User: Which surface does this minibinder cover on its target, a nitroreductase domain-containing protein from Veillonellaceae?

Target: MEFDTVLSLRKSARSYTGEAVSEKEIHALIHAAEESSVGHHNDKGYALVVVRDPEVLKRISTEGGERVGKPHMIYEAPLLILICRTKDVMETLEGFDAGIIAEHIHLKASDLGLSSIILFGFIRLLGKDADYLKMLHLPEGVSPILAVAVGHSPLDGKKRKEDRHFTVIER

Starting binder: FMKYTPEEQAEIAMIFFVDEPDGPPEEVAKGYNIESAEFMLNGAKNVKDEELRKKMVDMYEKVLKVLKENQ

A model of the two together, with the target as the first chain:
Amino acid sequence: MEFDTVLSLRKSARSYTGEAVSEKEIHALIHAAEESSVGHHNDKGYALVVVRDPEVLKRISTEGGERVGKPHMIYEAPLLILICRTKDVMETLEGFDAGIIAEHIHLKASDLGLSSIILFGFIRLLGKDADYLKMLHLPEGVSPILAVAVGHSPLDGKKRKEDRHFTVIER
Amino acid sequence: FMKYTPEEQAEIAMIFFVDEPDGPPEEVAKGYNIESAEFMLNGAKNVKDEELRKKMVDMYEKVLKVLKENQ
């Protein structure tokens, strides 16, 4: 797809149809993440955790409901990609790198005709001892920084309506 | 619901406000029911930074309006 078209399609989708994301689409999303610019070429500082297990995905919402009453932590998306630090992360860079990785996945989802949303709230709220993390059995030192929920949406292929402008200072 | 101090409610509201950068109220409302949106609005009212507080209160008031209209 033309890149400027991808930029216009990219949006945070909050309604998902439940249609699965294919293995081929998942590999393309992972490849886009791997093509991101990561500080000091520290690829081993990060791990991508691909979550499709419906029981894990459901537990995020039910645990969020128990904490703050919010019913749809991940909007019933069928796929969640956790961008995780490992023991090899450079801590001062992890926020920057996770944001870059997440945006690549987010843009690639739009390129594939999917929809997605970048999420932080449930990670911060539920914390390191969350039930969904225990269910994932992640290696020691592996924990999420940021996430991308991915799926099909009624908004697939629709251009974003919001208009945002930075202050641009030329010198 | 767990019980929270006003300061804790404000922190929780700020955490979830991070997830809403390009969400009009109709889209944001899809993540809430009336009770949880009221919780976030109450938290937003206790945010110390005036500019951020005004933005958050405006968003959650609009979200509540959408949810109540869909009842």

Expert: It covers a largely nonpolar patch around target Val68, Met73, Phe120 and Leu125, and reaches a basic area formed by Arg10, Arg14 and Arg164. The binder's first helix lies on the patch, with its loops and other helices adding contacts. All structures and binding changes here are computed predictions, not measurements.

User: What would you expect from Asp22Phe in the binder?

Expert: Expect much weaker binding. This loop aspartate forms a salt bridge with target Arg10 and hydrogen-bonds to Ser12. A phenyl ring can do neither, which may explain the loss, though the variant cannot be placed reliably on the target.

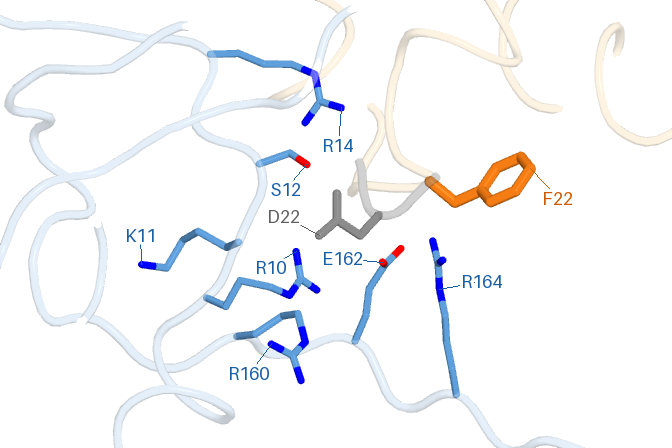
Asp22Phe is laid onto the parent's pose, with the old side chain gray, the new one orange and target residues, including Arg10, Ser12 and Arg164, blue. In every panel, a dashed line is a polar contact in that particular model; the text follows the consensus of the predictions, so the two can differ.

User: How would you classify Pro21Ala/Gly23Ile?

Expert: Affinity-reducing, by prediction. Binder position 21, ending the first helix, loses its backbone hydrogen bond to target Arg164, while loop residue Ile23 settles against target Arg14. The binder shifts, gaining contact with target Arg124 and losing some around Val68. Both swaps alter backbone flexibility, and neither can be blamed alone.

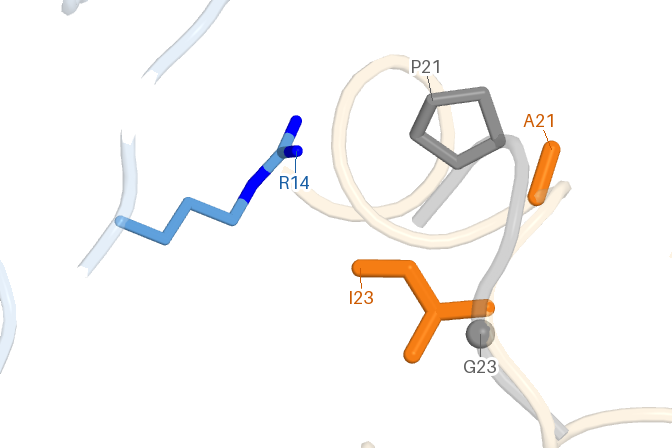
Pro21Ala/Gly23Ile appears beside target Arg14, with the old binder laid onto the new pose.

User: Which way does binding move with Glu20Asp?

Expert: Upward: predicted binding improves. This first-helix residue trades its salt bridge with target Arg14 for a backbone hydrogen bond. Binder Asp22 also gains a backbone bond to that arginine, and binder Met2 meets target Arg67. The shorter acid may let the backbone sit closer. This variant becomes the parent.

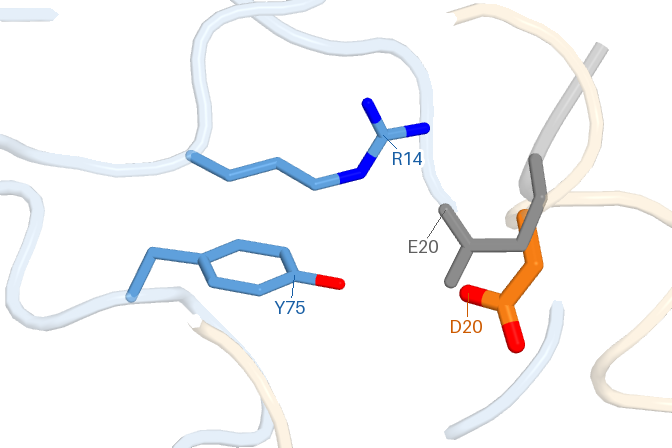
Glu20Asp is shown with target Arg14 and Tyr75.

User: How does Ile12Glu/Glu27Asp affect recognition of the target?

Expert: Predicted recognition suffers badly, and no dependable bound arrangement emerges. In the parent, first-helix Ile12 rests on target Val68 and Leu125, whereas second-helix Glu27 only grazes target Arg14 and Leu155. Putting a charge on the nonpolar patch is a plausible cause, but the swaps are not separated.

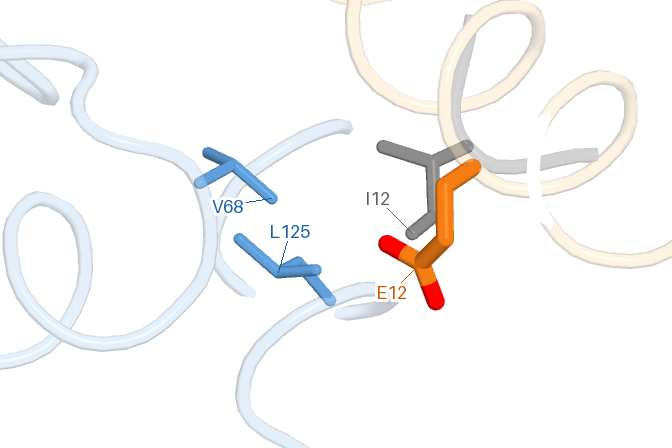
Ile12Glu is laid onto the parent's pose near target Val68 and Leu125.

User: What is the expected outcome of Met2Glu?

Expert: Greatly diminished binding is expected. Met2, in the binder's opening loop, lies against target Arg67 and shares a backbone hydrogen bond with it; glutamate keeps no lasting contact. Farther away, binder Val18 leaves target Phe120, and binder Asp22 loses bonds to target Arg10 and Ser12, suggesting a wider loosening.

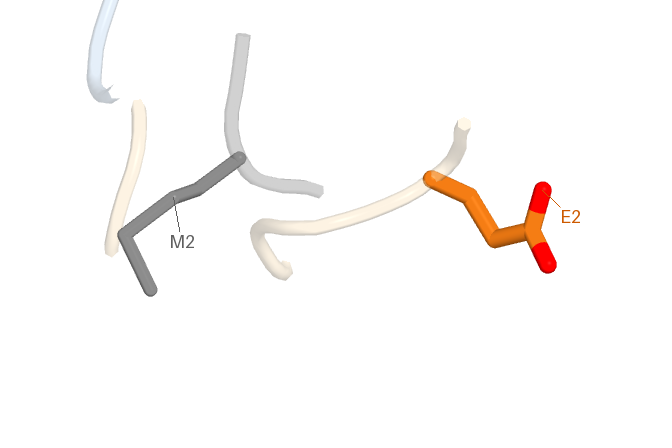
Met2Glu is shown with the old binder laid onto the new pose and no target residue near enough to draw.

User: Does Glu27Gln hurt or help?

Expert: It hurts predicted binding severely. Either side chain merely brushes target Arg14 and Leu155, so direct contact explains little. However, binder Asp22 loses its salt bridge to target Arg10 and its backbone bond to Arg14. The charge on binder Glu27 may help hold this region near the arginines.

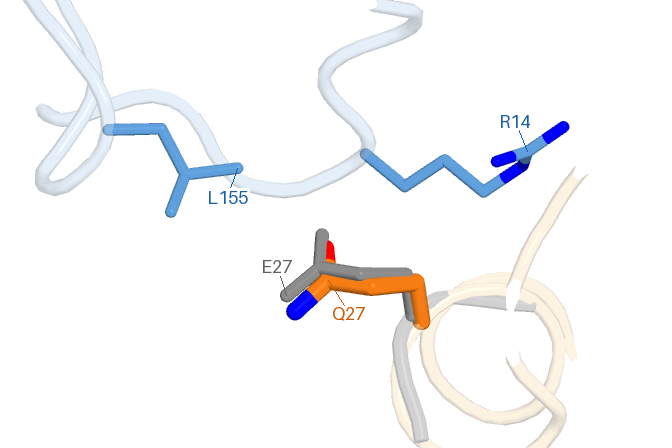
Glu27Gln is shown with target Arg14 and Leu155.

User: What should I expect from Val18Ile/Gly31Asp?

Expert: Expect weaker binding. First-helix position 18 loses touch with target Phe120, while second-helix position 31 keeps its backbone bond to target Lys70. The binder shifts, pulling its Phe1 off target Val68 and Gly69 and moving its Tyr4 from target Arg67 to Leu125. Added bulk at either position could be responsible.

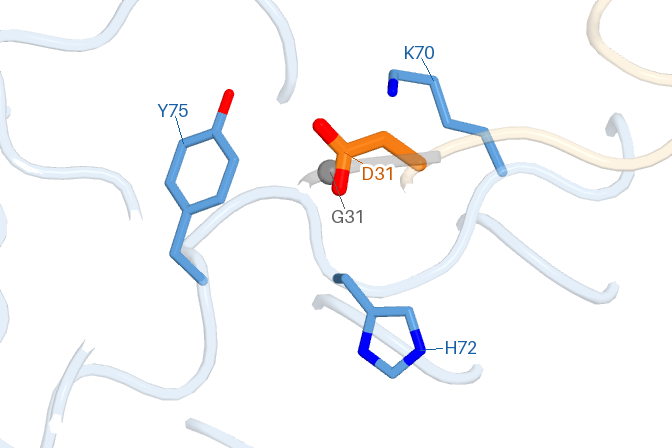
Gly31Asp is shown with target Lys70, His72 and Tyr75.

User: Is Asp22Glu/Glu27Gln affinity-enhancing, affinity-reducing or neutral?

Expert: Strongly affinity-reducing, in the model. The parent's Asp22 pairs with target Arg10 and Arg164 and hydrogen-bonds to Ser12 and Arg14. The longer glutamate gives this up and only skims target Glu162 and Arg164. Since Glu27Gln is already costly alone, the share due to Asp22Glu is unclear.

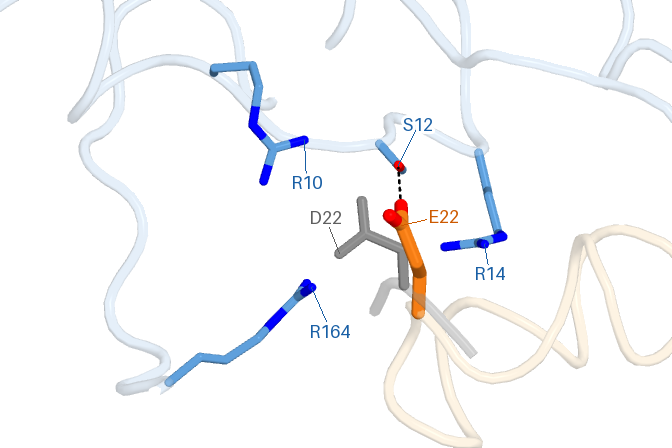
Asp22Glu is shown with target Arg10, Ser12, Arg14 and Arg164.

User: In which direction does Asp22Glu/Val28Thr take binding?

Expert: Sharply downward, by prediction. Here binder Glu22 still bonds to target Arg10 and Ser12 but loses Arg164 and Arg14. Second-helix position 28 stays marginal to target Arg14. Binder Asp20 gains a salt bridge to that arginine, while binder Val18 leaves target Phe120. The site may need aspartate's length as well as its charge, although threonine could also unsettle the helix.

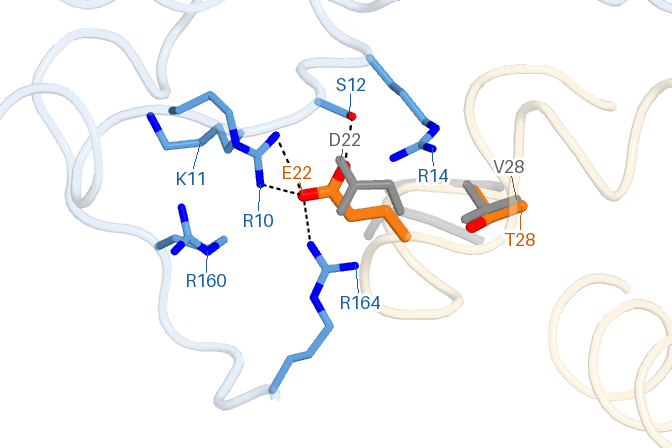
Asp22Glu/Val28Thr is shown with target residues including Arg10, Ser12, Arg14 and Arg164.

User: What happens to recognition with Pro24Asp/Gly31Ala?

Expert: Modelled recognition suffers greatly, leaving the binder's placement uncertain. In the parent, loop residue Pro24 sits at the edge of target Glu162, and binder Gly31 bonds through its backbone to target Lys70. Repulsion between acids or crowding where the glycine was could matter, but there are no trustworthy new contacts to decide.

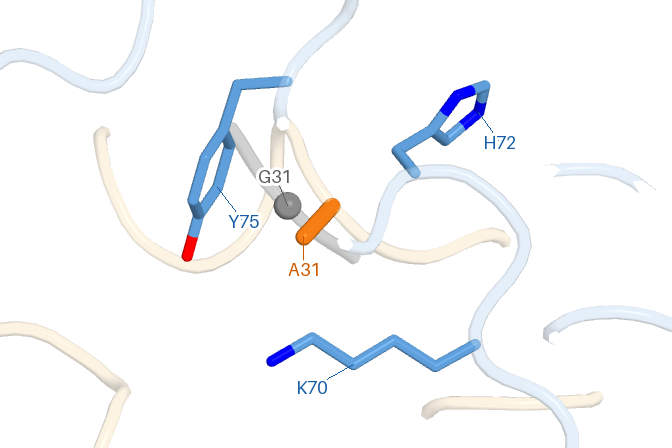
Gly31Ala is shown with target Lys70, His72 and Tyr75.

User: What outcome is likely for Phe16Leu/Val18Ile?

Expert: Improved binding is predicted. In the first helix, Leu16 keeps the ring's contacts with target Met73, Gly121 and Leu125 but not Lys70, and binder Ile18 stays on target Phe120. Binder Asp22 gains a backbone bond to target Arg164 and loses its bridge to Arg10, while the opening loop sheds some packing. The pair may fit the nonpolar patch better, though the contacts show no clear cause. Both swaps enter the parent.

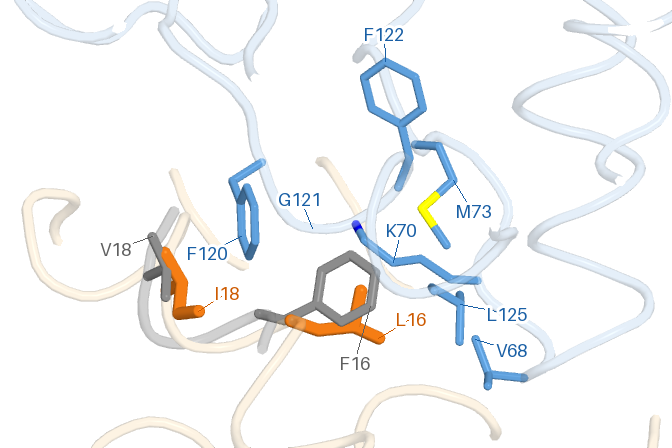
Phe16Leu/Val18Ile is shown with target residues including Met73, Phe120, Gly121 and Leu125.

User: Does Leu16Phe/Asn42Lys help or hurt?

Expert: It hurts predicted binding. The restored ring reaches target Lys70 again and the opening loop regains packing, but binder Asp22 loses its backbone bond to target Arg164. Third-helix position 42 has no persistent target contact with either side chain, so the cause is unresolved.

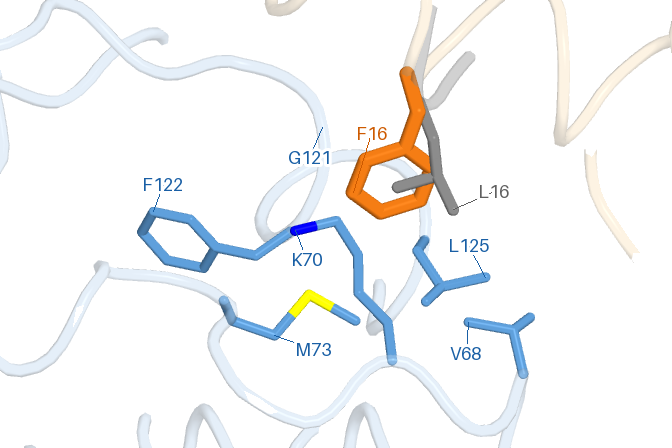
Leu16Phe is shown with target residues including Lys70, Met73 and Leu125.

User: What would you expect with Tyr4Trp/Pro24Lys?

Expert: Expect weaker binding. Both positions lie in binder loops. Trp4 preserves tyrosine's hydrogen bond to the backbone of target Arg67, and binder Lys24 adds packing and a salt bridge with target Glu162. These contacts do not explain the decline; the bigger ring or the loss of proline's rigidity might.

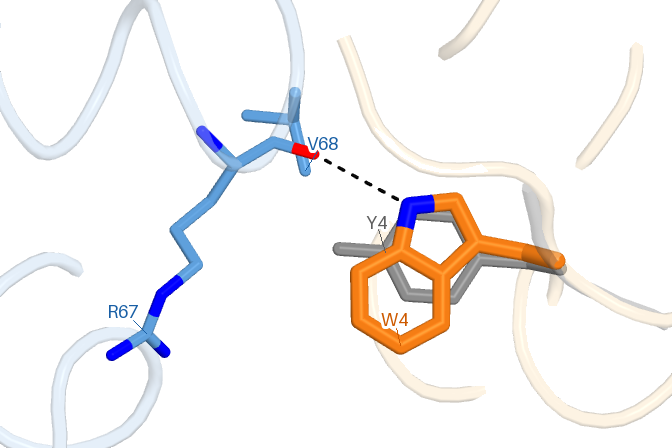
Tyr4Trp is shown with target Arg67 and Val68.

User: How would you class Phe1Asn/Phe39Trp?

Expert: As strongly reducing predicted affinity. The binder's terminal Phe1 covers target Arg67, Val68 and Gly69, whereas asparagine hardly reaches target Glu66. Third-helix Trp39 stays on target Val68, but binder Gly31 and Asn33 lose their holds on target Lys70 and Pro71. Losing the terminal ring seems a likely cause, though tryptophan may contribute.

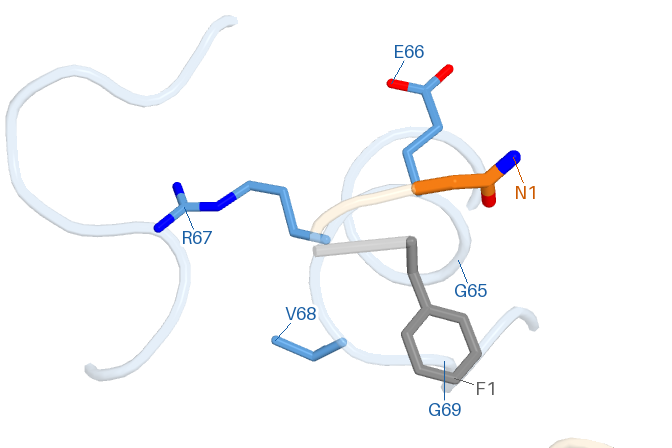
Phe1Asn is shown beside the target stretch from Gly65 to Gly69.

User: Which way does binding go with Met2Glu/Pro21Met?

Expert: Upward: computed binding improves. Neither new side chain engages the target steadily, so contacts do not explain the gain. In this parent, Met2 only grazes target Glu66 and Arg67, so replacing it may cost less than before. Methionine at binder position 21 might also suit the helix end better than proline. Both swaps are carried forward.

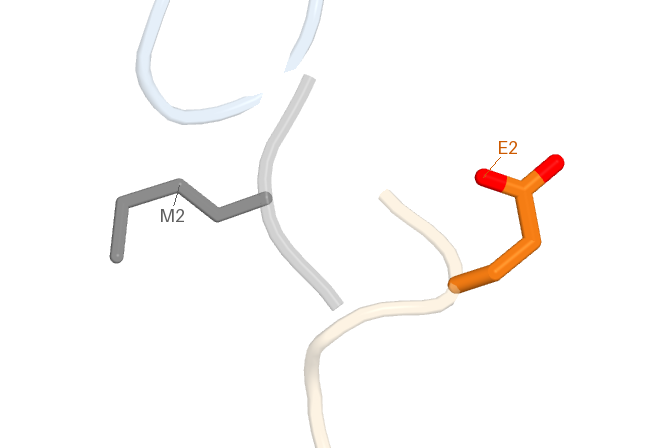
Met2Glu appears with the old binder laid onto the new pose and no target residue within drawing range.

User: How does recognition respond to Lys3Glu/Leu16Phe?

Expert: Predicted recognition looks essentially the same. Binder loop position 3 loses its faint contact with target Glu66 and Arg67. Binder Phe16 adds target Lys70 and Leu125 to leucine's contacts, and binder Glu2 pairs with target Arg67. These bring no evident advantage, and the parent stays.

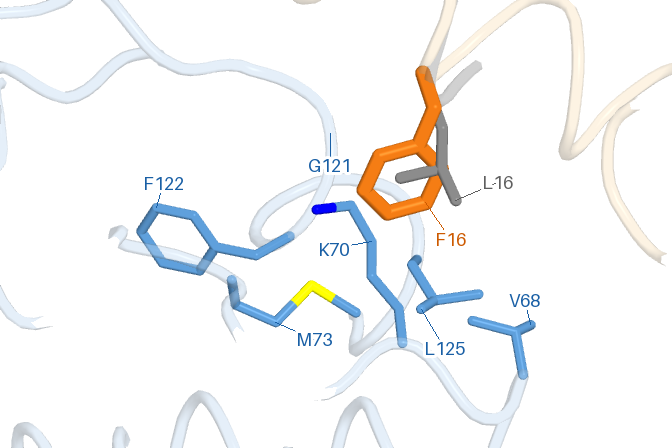
Leu16Phe appears among target residues including Lys70, Met73, Gly121 and Leu125.

User: What is the expected outcome of Leu16Phe alone?

Expert: Binding is expected to be about unchanged. The ring again reaches target Lys70 and Leu125, while binder Glu2, Tyr4 and Ile15 gain contacts with target Arg67, Val68 and Phe120, respectively. Either hydrophobic residue apparently fits, which cautions against crediting leucine alone for the earlier gain. The parent keeps Leu16.

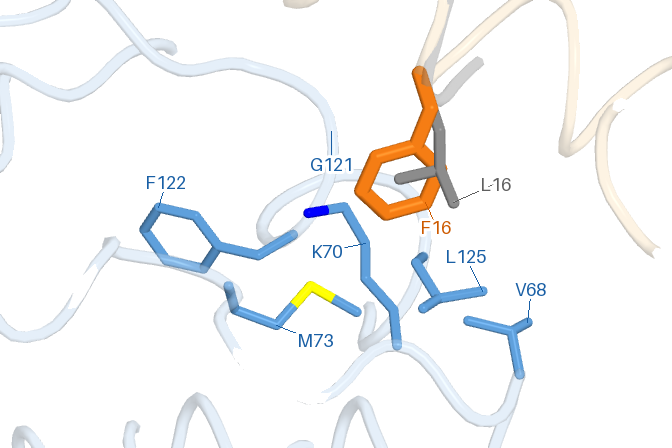
Leu16Phe is drawn with target residues including Val68, Lys70, Met73 and Leu125.

User: Which design comes out best overall?

Expert: The one carrying Met2Glu/Phe16Leu/Val18Ile/Glu20Asp/Pro21Met. It is predicted to bind far better than the starting binder, and its interface is modelled with confidence.

Final binder: FEKYTPEEQAEIAMILFIDDMDGPPEEVAKGYNIESAEFMLNGAKNVKDEELRKKMVDMYEKVLKVLKENQ

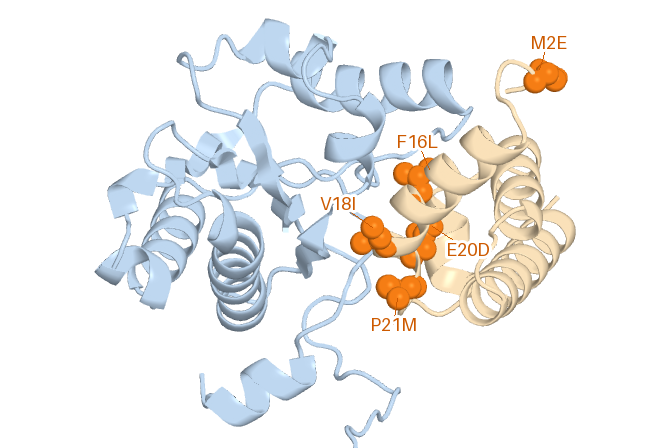
The final complex shows the target in pale blue and the binder in pale orange, with side chains changed from the start as orange spheres.

User: What does this target want from a binder?

Expert: The predictions favor a hydrophobic face on the first helix: binder Ile12 on target Val68 and Leu125, Ile15 on target Gly121 and Arg124, leucine or phenylalanine at 16 on target Met73, and Ile18 on target Phe120. Beside them, binder Asp19 hydrogen-bonds to the backbone of target Phe120 and Gly121. The binder's aromatic Phe1, Tyr4 and Phe39 gather around target Arg67 and Val68, while its Lys30 through Asn33 meet the target loops bearing Arg14 and Lys70.

Near the target's arginines, the predictions favor acids on the binder: aspartate at 20 and 22, and glutamate at 27. None holds a steady contact in the final model, so their value may lie in overall charge or local shape.

They argue against a bulky or longer residue at binder position 22 and against neutralizing 27. With less certainty, because the swaps come paired, they disfavor a charge at 12, a small polar residue at 1, and replacing Pro24 or Gly31. Extra contacts alone do not ensure better predicted binding, and a swap such as Met2Glu can fare differently with another parent and partner.